User: The target is the [ribosomal protein bS18]-alanine N-acetyltransferase from Eubacteriales: MTACEIRLMKEEDVPQVAAIEREAISPPWSEQSFLESLVLPHTLFLVAETEGEISGYCCCYRSLEEGEITNVAVRRKLRGRGIGEALLRELFRIGASEGIEAYTLEVRVSNETAIRLYGKLGFESAGIRKNFYEKPREDACIMWKR

The starting antibody Fv, numbered sequentially along each chain, is: VH: QVQLQESGPGLVKPSETLSLTCTVSGFSGFLRIIHWVRQAPGKGLEWLGVIRLNGITDYNTPFTSRLTISVDTSKNQFSLKLSSVTAADTAVYYCARFSYISLDHWGQGTLVTVSS VL: EIVLTQSPDFQSVTPKEKVTITCRASQSVNKVLHWYQQKPDQSPKLLIKHASILQSGIPSRFSGSGSGTDFTLTINSLEAEDAATYYCQQMNYEPPTFGQGTKLEIK

The two are predicted to dock like this:
Amino acid sequence: MTACEIRLMKEEDVPQVAAIEREAISPPWSEQSFLESLVLPHTLFLVAETEGEISGYCCCYRSLEEGEITNVAVRRKLRGRGIGEALLRELFRIGASEGIEAYTLEVRVSNETAIRLYGKLGFESAGIRKNFYEKPREDACIMWKR
Amino acid sequence: QVQLQESGPGLVKPSETLSLTCTVSGFSGFLRIIHWVRQAPGKGLEWLGVIRLNGITDYNTPFTSRLTISVDTSKNQFSLKLSSVTAADTAVYYCARFSYISLDHWGQGTLVTVSS
Amino acid sequence: EIVLTQSPDFQSVTPKEKVTITCRASQSVNKVLHWYQQKPDQSPKLLIKHASILQSGIPSRFSGSGSGTDFTLTINSLEAEDAATYYCQQMNYEPPTFGQGTKLEIK
């Protein structure tokens, strides 16, 4: 089992987070976008730290009793080790203590691995958004968890 | 106690621009997604469009040339502008919060009458 | 565009009766169909989300069922305060669309 520590994102993490974002997300957020979002009220940005380096992250915005998960990514070489699941379970634990009762996210309809993970974590399909993603252009599946 | 409140002029002349504001109160966070819906007197509900906090919008097809929805995040305030109005645009206008998968909080609505 | 057709358009009902309203979609919307209640001179109020999930604060006499193209809102033992217009709405595909409404009046 890969040991990792899940903790709140800090400003010093942003360069590594943005590097992961660039390899995993199209189009990626910039470092400045992460810095600006990190200081907003009601954000829950987490990192997974493995052996002294950032292996993954997730970003969530709280609105009332809901969390919108906008980004979840794990460094390509470290995928398949349960890091994404660990990030989301810790998000749900912290979110529950802050009064979050439900979560939403968007995912590429072709991303079967992520959709299975979200299903394991209690997410269900909640609609389709046509041409939501670019590079390549693709529909999104909207998912929600109670 | 989240509250949404629409405001703007109740009377607009034909060919002019209808301009409305939705102000959000009663909580200490951001509303990420706001929808606009209208209802002509005695008629059903008609979806106009949506805006996310990042400014991305989507409009119902009949309105794409006349409708602008915007957000001022510093004020937690959303705006709707509908240009070149006619009597057919007379309606109660609502803003509504998208919550998880549905519209769970609606403003009280504001009637806009288009009359010469 | 997904067309939602409600039935009936209008129904005069007696208190304590069971009332059933249907909504048919022109193509499948999975379970992403919601029900709203609108009383005269009021804004719509969410009753049922995702076909069958009761919104917090809504009386248990309201229930919803269905998936795909056929959906039902049921009011078990109608009360006088339930006199209103009821709308279904799909949000599975853009644009979100509403049914034409079903008006319930008390006899």

Advisor: All structures and binding effects here are computed, and none is measured.

User: What does light N92W do as a first step?

Advisor: Computed binding goes up sharply. Light N92, in CDR-L3, holds the target only through a backbone-to-backbone hydrogen bond with I128. Tryptophan keeps that bond, lays its ring along target S125, A126 and G127, and adds a backbone hydrogen bond to target R129. The small side chains on this strand probably leave room for a broad, flat ring. This variant becomes the template, the design on which mutations are tried.

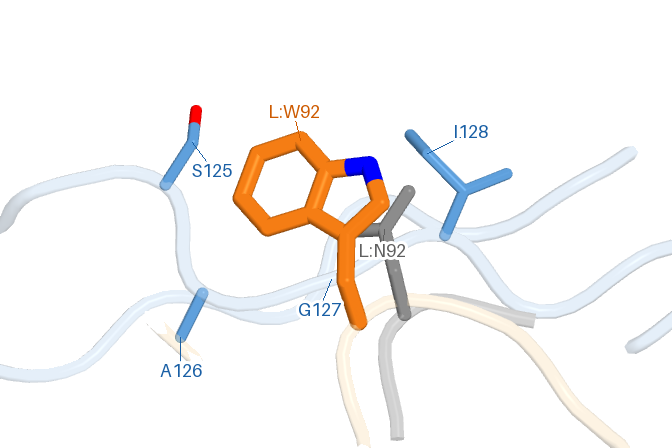
Light N92W is shown with the old side chain in gray, the new one in orange, and target S125, A126, G127 and I128 in blue. In every panel, a dashed line is a polar contact in that particular model; the text follows the consensus of the predictions, so the two can differ.

User: What about heavy F30P, in CDR-H1?

Advisor: It is predicted to be tolerated, with little change either way. Heavy F30 rests against target L40, whereas proline makes no lasting contact, so that packing seems to matter little here. The template keeps phenylalanine.

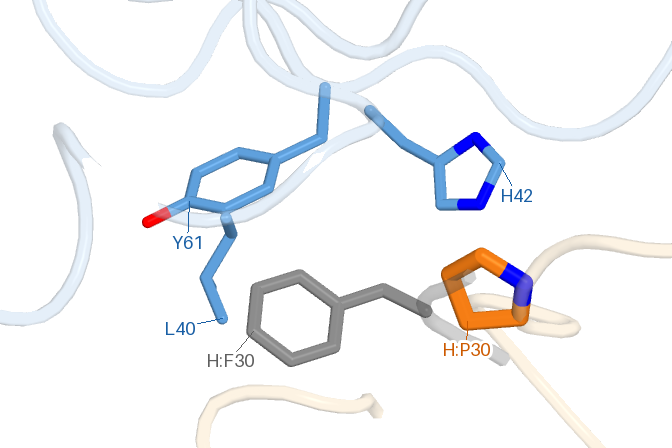
Heavy F30P is shown with target L40, H42 and Y61.

User: How do heavy S28H, heavy R32Q and light W92F fare together?

Advisor: The combination is expected to hurt. Heavy position 28 has no stable contact before or after. Heavy R32 forms salt bridges with target E66 and E68, which glutamine gives up. Light F92 still covers target A126 and G127 and bonds to the I128 backbone, but loses S125 and R129. The binder also shifts, separating heavy F30 from target L40 and heavy Y100 from target E65. No single mutation can be blamed, and none is kept.

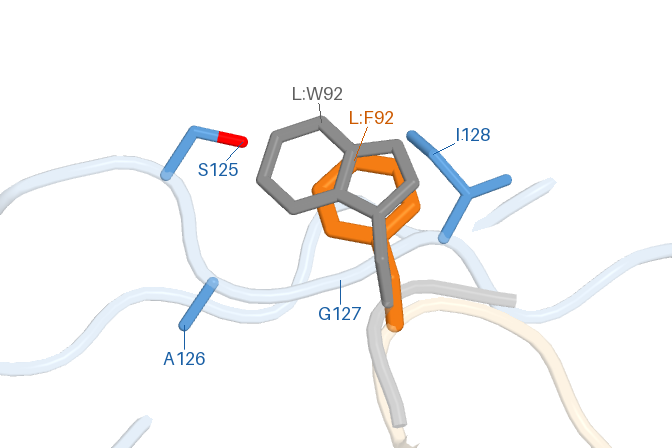
Light W92F is shown with target S125, A126, G127 and I128.

User: What happens with heavy N54H plus heavy I101V?

Advisor: This step is predicted to be advantageous, and both mutations enter the template. In CDR-H2, heavy N54 has no regular partner, while histidine just grazes target W29 and Y61. In CDR-H3, heavy I101 lies against target T104, A126 and W144, and the shorter valine reaches only W144. Heavy F30 also leaves target L40, and heavy Y100 leaves target E65. These changes are mostly losses, so the contacts do not readily explain the gain.

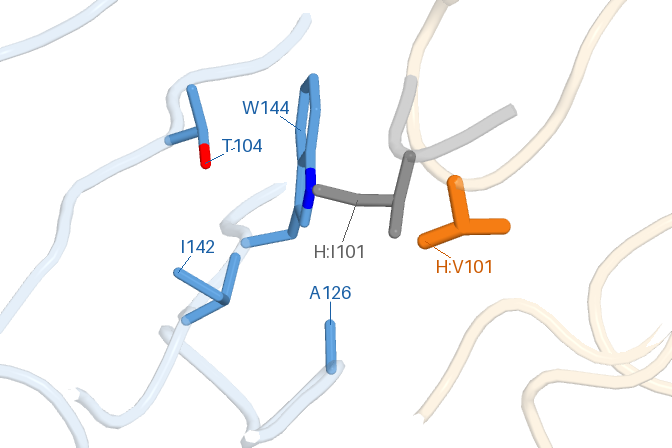
Heavy I101V is shown with target T104, A126, I142 and W144.

User: And heavy H54F?

Advisor: It is expected to help, and is carried forward. Where histidine only skims target W29 and Y61, phenylalanine settles against both and against T70. A less polar ring probably suits this aromatic patch better. The gain comes even though heavy V101 loses contact with target W144.

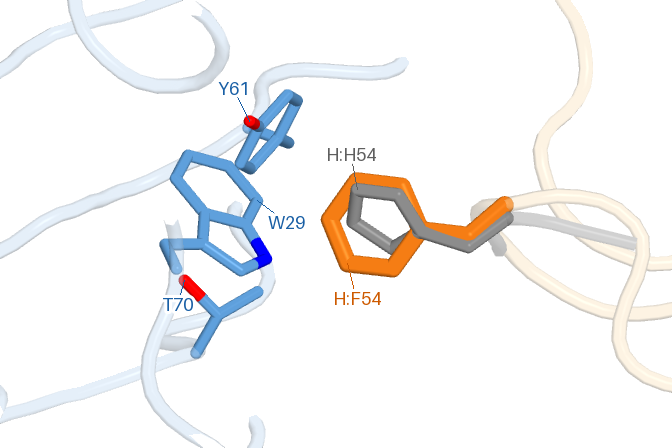
Heavy H54F is shown with target W29, Y61 and T70.

User: What comes of combining heavy F30I, heavy L53V and light W92Y?

Advisor: Computed binding goes down steeply. Heavy I30 keeps the backbone hydrogen bond to target S63, but lacks the packing that phenylalanine now has against target H42 and S63. Heavy L53 sits against target Y61 and E68, while valine hardly reaches E68. Light Y92 loses target S125, though it gains a backbone hydrogen bond to R129.

Elsewhere, heavy R32 loses its salt bridge to target E66, heavy F54 its contact with target T70, and heavy Y100 its backbone bond to target W144. New packing by heavy V2, R32 and V101 does not compensate. Each replacement is smaller, so a looser fit is plausible, though their shares cannot be separated. The template stands.

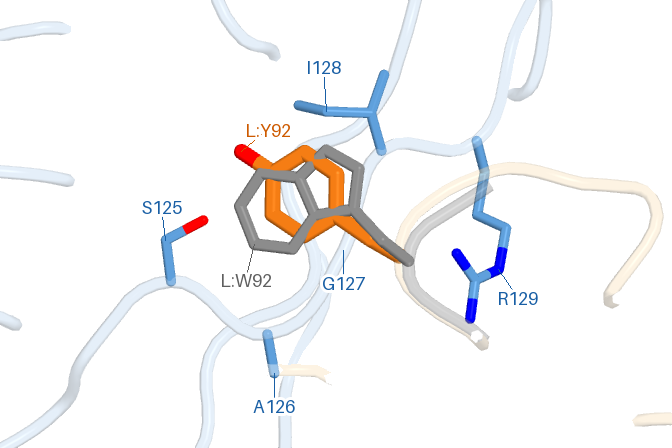
Light W92Y is shown with target S125, A126, G127, I128 and R129.

User: What does heavy R32N do?

Advisor: It is predicted to be severely damaging, and is set aside. Heavy R32 leans on target S63 and pairs its positive charge with target E66 and E68. The short, neutral asparagine merely brushes S63. Heavy F30 also loses its backbone bond to target S63, and heavy F54 comes off target T70. The likely cost is giving up the salt bridges with nothing in their place.

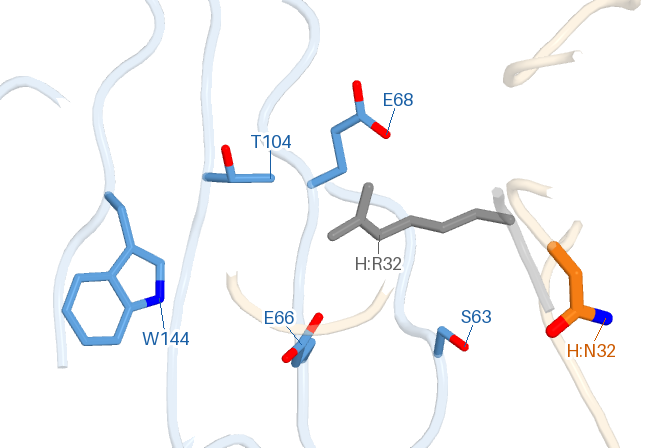
Heavy R32N is shown with target S63, E66, E68, T104 and W144.

User: How does heavy F30P fare on the current template?

Advisor: Here it is expected to hurt badly, so the template is unchanged. Heavy F30 now contacts target H42 and S63 and has a backbone hydrogen bond to S63, while the proline variant cannot be placed reliably on the target. In the template that tolerates proline, F30 touches only target L40. The loop may now depend on packing and a backbone geometry that proline cannot supply.

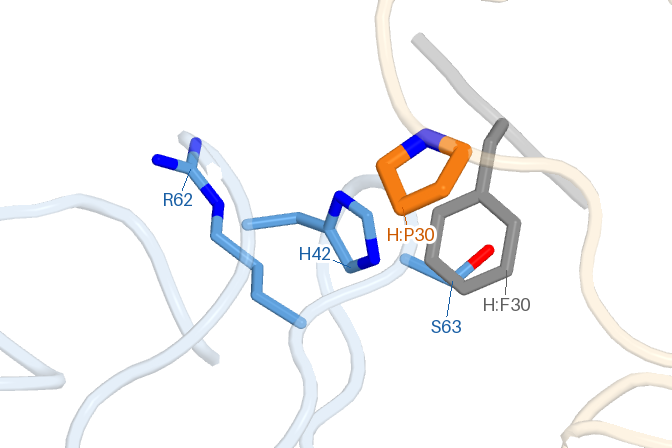
Heavy F30P, laid onto the template's pose, is shown with target H42, R62 and S63.

User: What about heavy L31I, heavy R32N and light I53E in one step?

Advisor: Computed binding goes up, and all three join the template. Heavy L31 only grazes target S63 and L64, whereas isoleucine rests against L64. Heavy N32 gives up arginine's salt bridges, but this time it packs against and hydrogen-bonds to target S63 and E68. In CDR-L2, light I53 has no persistent contact, and glutamate forms a salt bridge with target R146.

Heavy F30 also gains packing against target P41 and a backbone-to-backbone bond with L64, and heavy R97 pairs with target E65. Since heavy R32N alone is predicted to be very damaging, one or both companions apparently offset it or help asparagine fit. Which one matters more is unresolved.

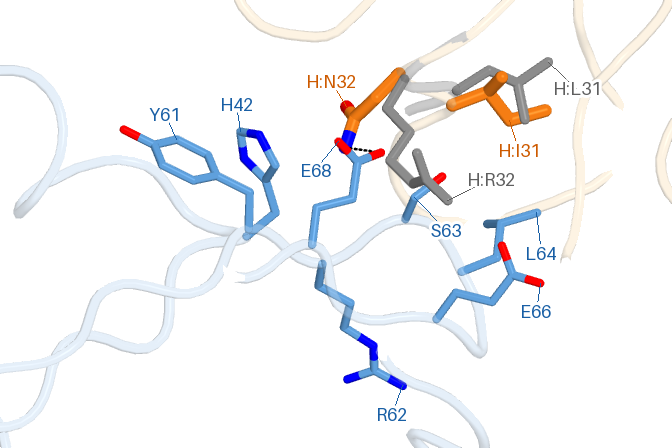
Heavy R32N and L31I are shown with target H42, Y61, R62, S63, L64, E66 and E68.

User: And heavy F30M, S99T and Y100F together?

Advisor: That set is predicted to be damaging and is not kept. Heavy M30 retains target H42 and S63 but loses P41 and the backbone bond with L64. Heavy T99 touches target E66 without serine's hydrogen bond. Heavy F100 gains packing against target E65 and A102, but loses R146 and the backbone bond to W144. Despite some new packing elsewhere, heavy I31 leaves target L64 and heavy N32 loses its bond to target E68. Trading hydrogen bonds for packing may suit this polar surface poorly.

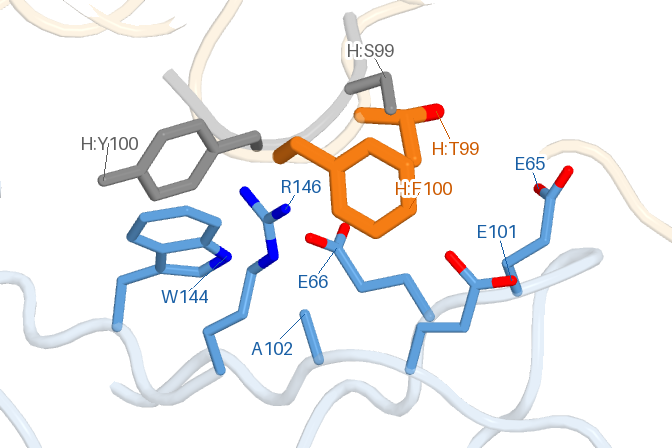
Heavy Y100F and S99T are shown with target E65, E66, E101, A102, W144 and R146.

User: What is the effect of heavy F54H with heavy Y100R?

Advisor: Computed binding goes down a long way, and the template stays as it is. Heavy H54 keeps target Y61 but loses W29 and T70. Heavy R100 preserves the backbone bonds and adds salt bridges with target E66 and E101, while losing R146. Heavy F30 also loses its backbone bond with target L64. Undoing heavy H54F probably contributes, but the arginine's own effect is not isolated.

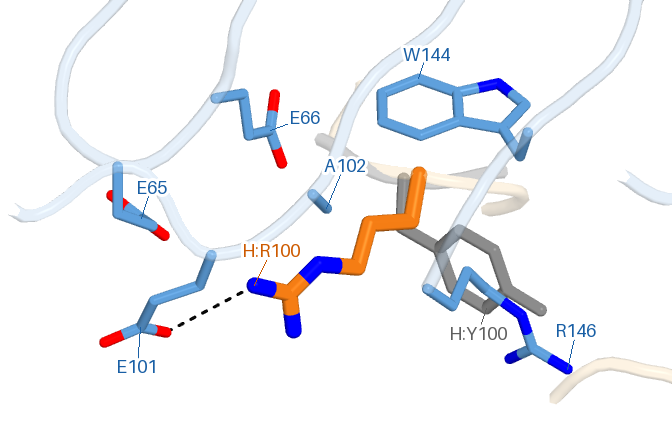
Heavy Y100R is shown with target E65, E66, E101, A102, W144 and R146.

User: How about heavy L53N?

Advisor: This mutation is expected to hurt, so leucine stays. Heavy L53 lies against target Y61 and E68, while asparagine contacts only Y61. The hydrogen bond from heavy N32 to target E68 also disappears, suggesting that leucine's nonpolar bulk helps hold that glutamate in place.

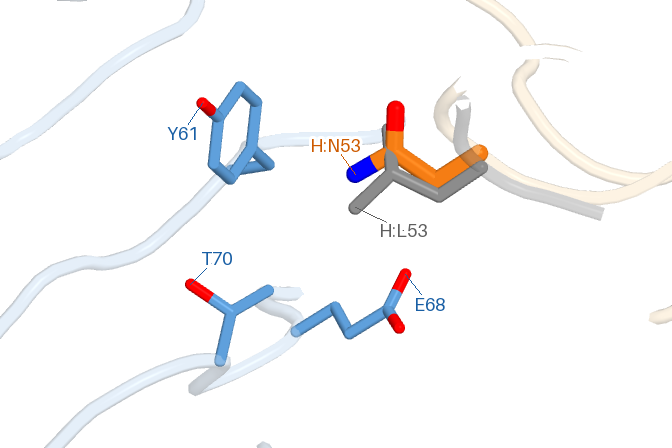
Heavy L53N is shown with target Y61, E68 and T70.

User: What does heavy S99R do?

Advisor: Computed binding goes down, and the template keeps serine. Heavy S99 hydrogen-bonds to target E66. Arginine instead forms salt bridges with target E65 and E101, and heavy N32 loses its bond to target E68. The short, well-placed hydroxyl seems to be worth more here than a complementary charge on a long, flexible side chain.

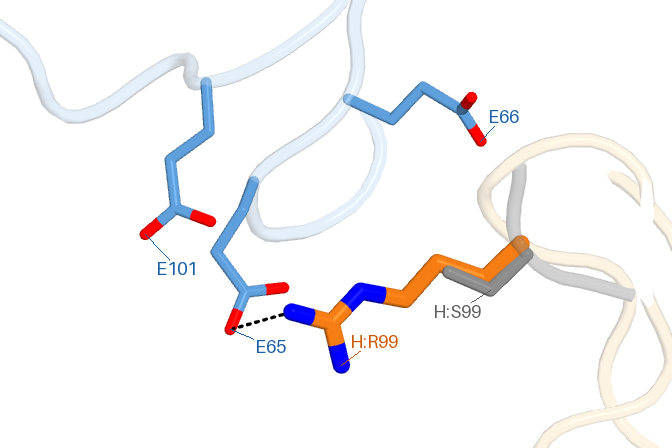
Heavy S99R is shown with target E65, E66 and E101.

User: And heavy R52N with heavy L53D?

Advisor: The pair is predicted to be highly damaging, and neither is kept. In the template, heavy R52 sits near the like-charged target R129, and heavy L53 contacts target Y61 and E68. The variant has no dependable predicted placement, so its contacts are unknown. Aspartate might be repelled by target E68, outweighing any relief from removing the arginine.

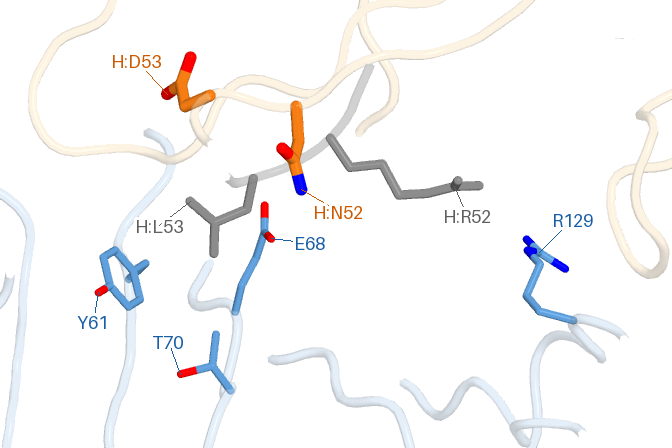
Heavy L53D and R52N, laid onto the template's pose, are shown with target Y61, E68, T70 and R129.

User: Which design comes out best overall?

Advisor: The current template does, with heavy L31I, R32N, N54F and I101V, and light I53E and N92W. Its predicted binding is far better than the starting design's, and its interface is modelled with confidence.

Its sequence is: VH: QVQLQESGPGLVKPSETLSLTCTVSGFSGFINIIHWVRQAPGKGLEWLGVIRLFGITDYNTPFTSRLTISVDTSKNQFSLKLSSVTAADTAVYYCARFSYVSLDHWGQGTLVTVSS VL: EIVLTQSPDFQSVTPKEKVTITCRASQSVNKVLHWYQQKPDQSPKLLIKHASELQSGIPSRFSGSGSGTDFTLTINSLEAEDAATYYCQQMWYEPPTFGQGTKLEIK

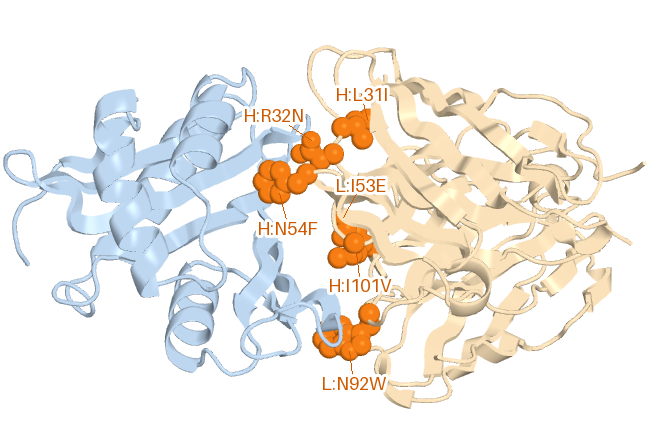
The whole final complex is shown with the target in pale blue, the binder in pale orange, and side chains that differ from the start as orange spheres.

User: What does this target want from a binder?

Advisor: The predictions most clearly favor tryptophan at light 92, along target S125 to I128, and phenylalanine at heavy 54, against target W29, Y61 and T70. They also favor leucine at heavy 53, over target Y61 and E68, and phenylalanine at heavy 30, with its ring on target P41 and H42 and backbone bonds to S63 and L64.

The acidic patch favors well-placed polar groups. Heavy S99 bonds to target E66, beside heavy Y100 on target W144 and R146. Heavy 32 engages target E68 as arginine, or as asparagine when accompanied by heavy I31 and light E53. The salt bridge from light E53 to target R146 is supported only within that combination.

The predictions argue against proline at heavy 30 once that loop is engaged, a short polar residue at heavy 53, shrinking several packing side chains at once, and adding arginine to CDR-H3 simply because the nearby target surface is acidic.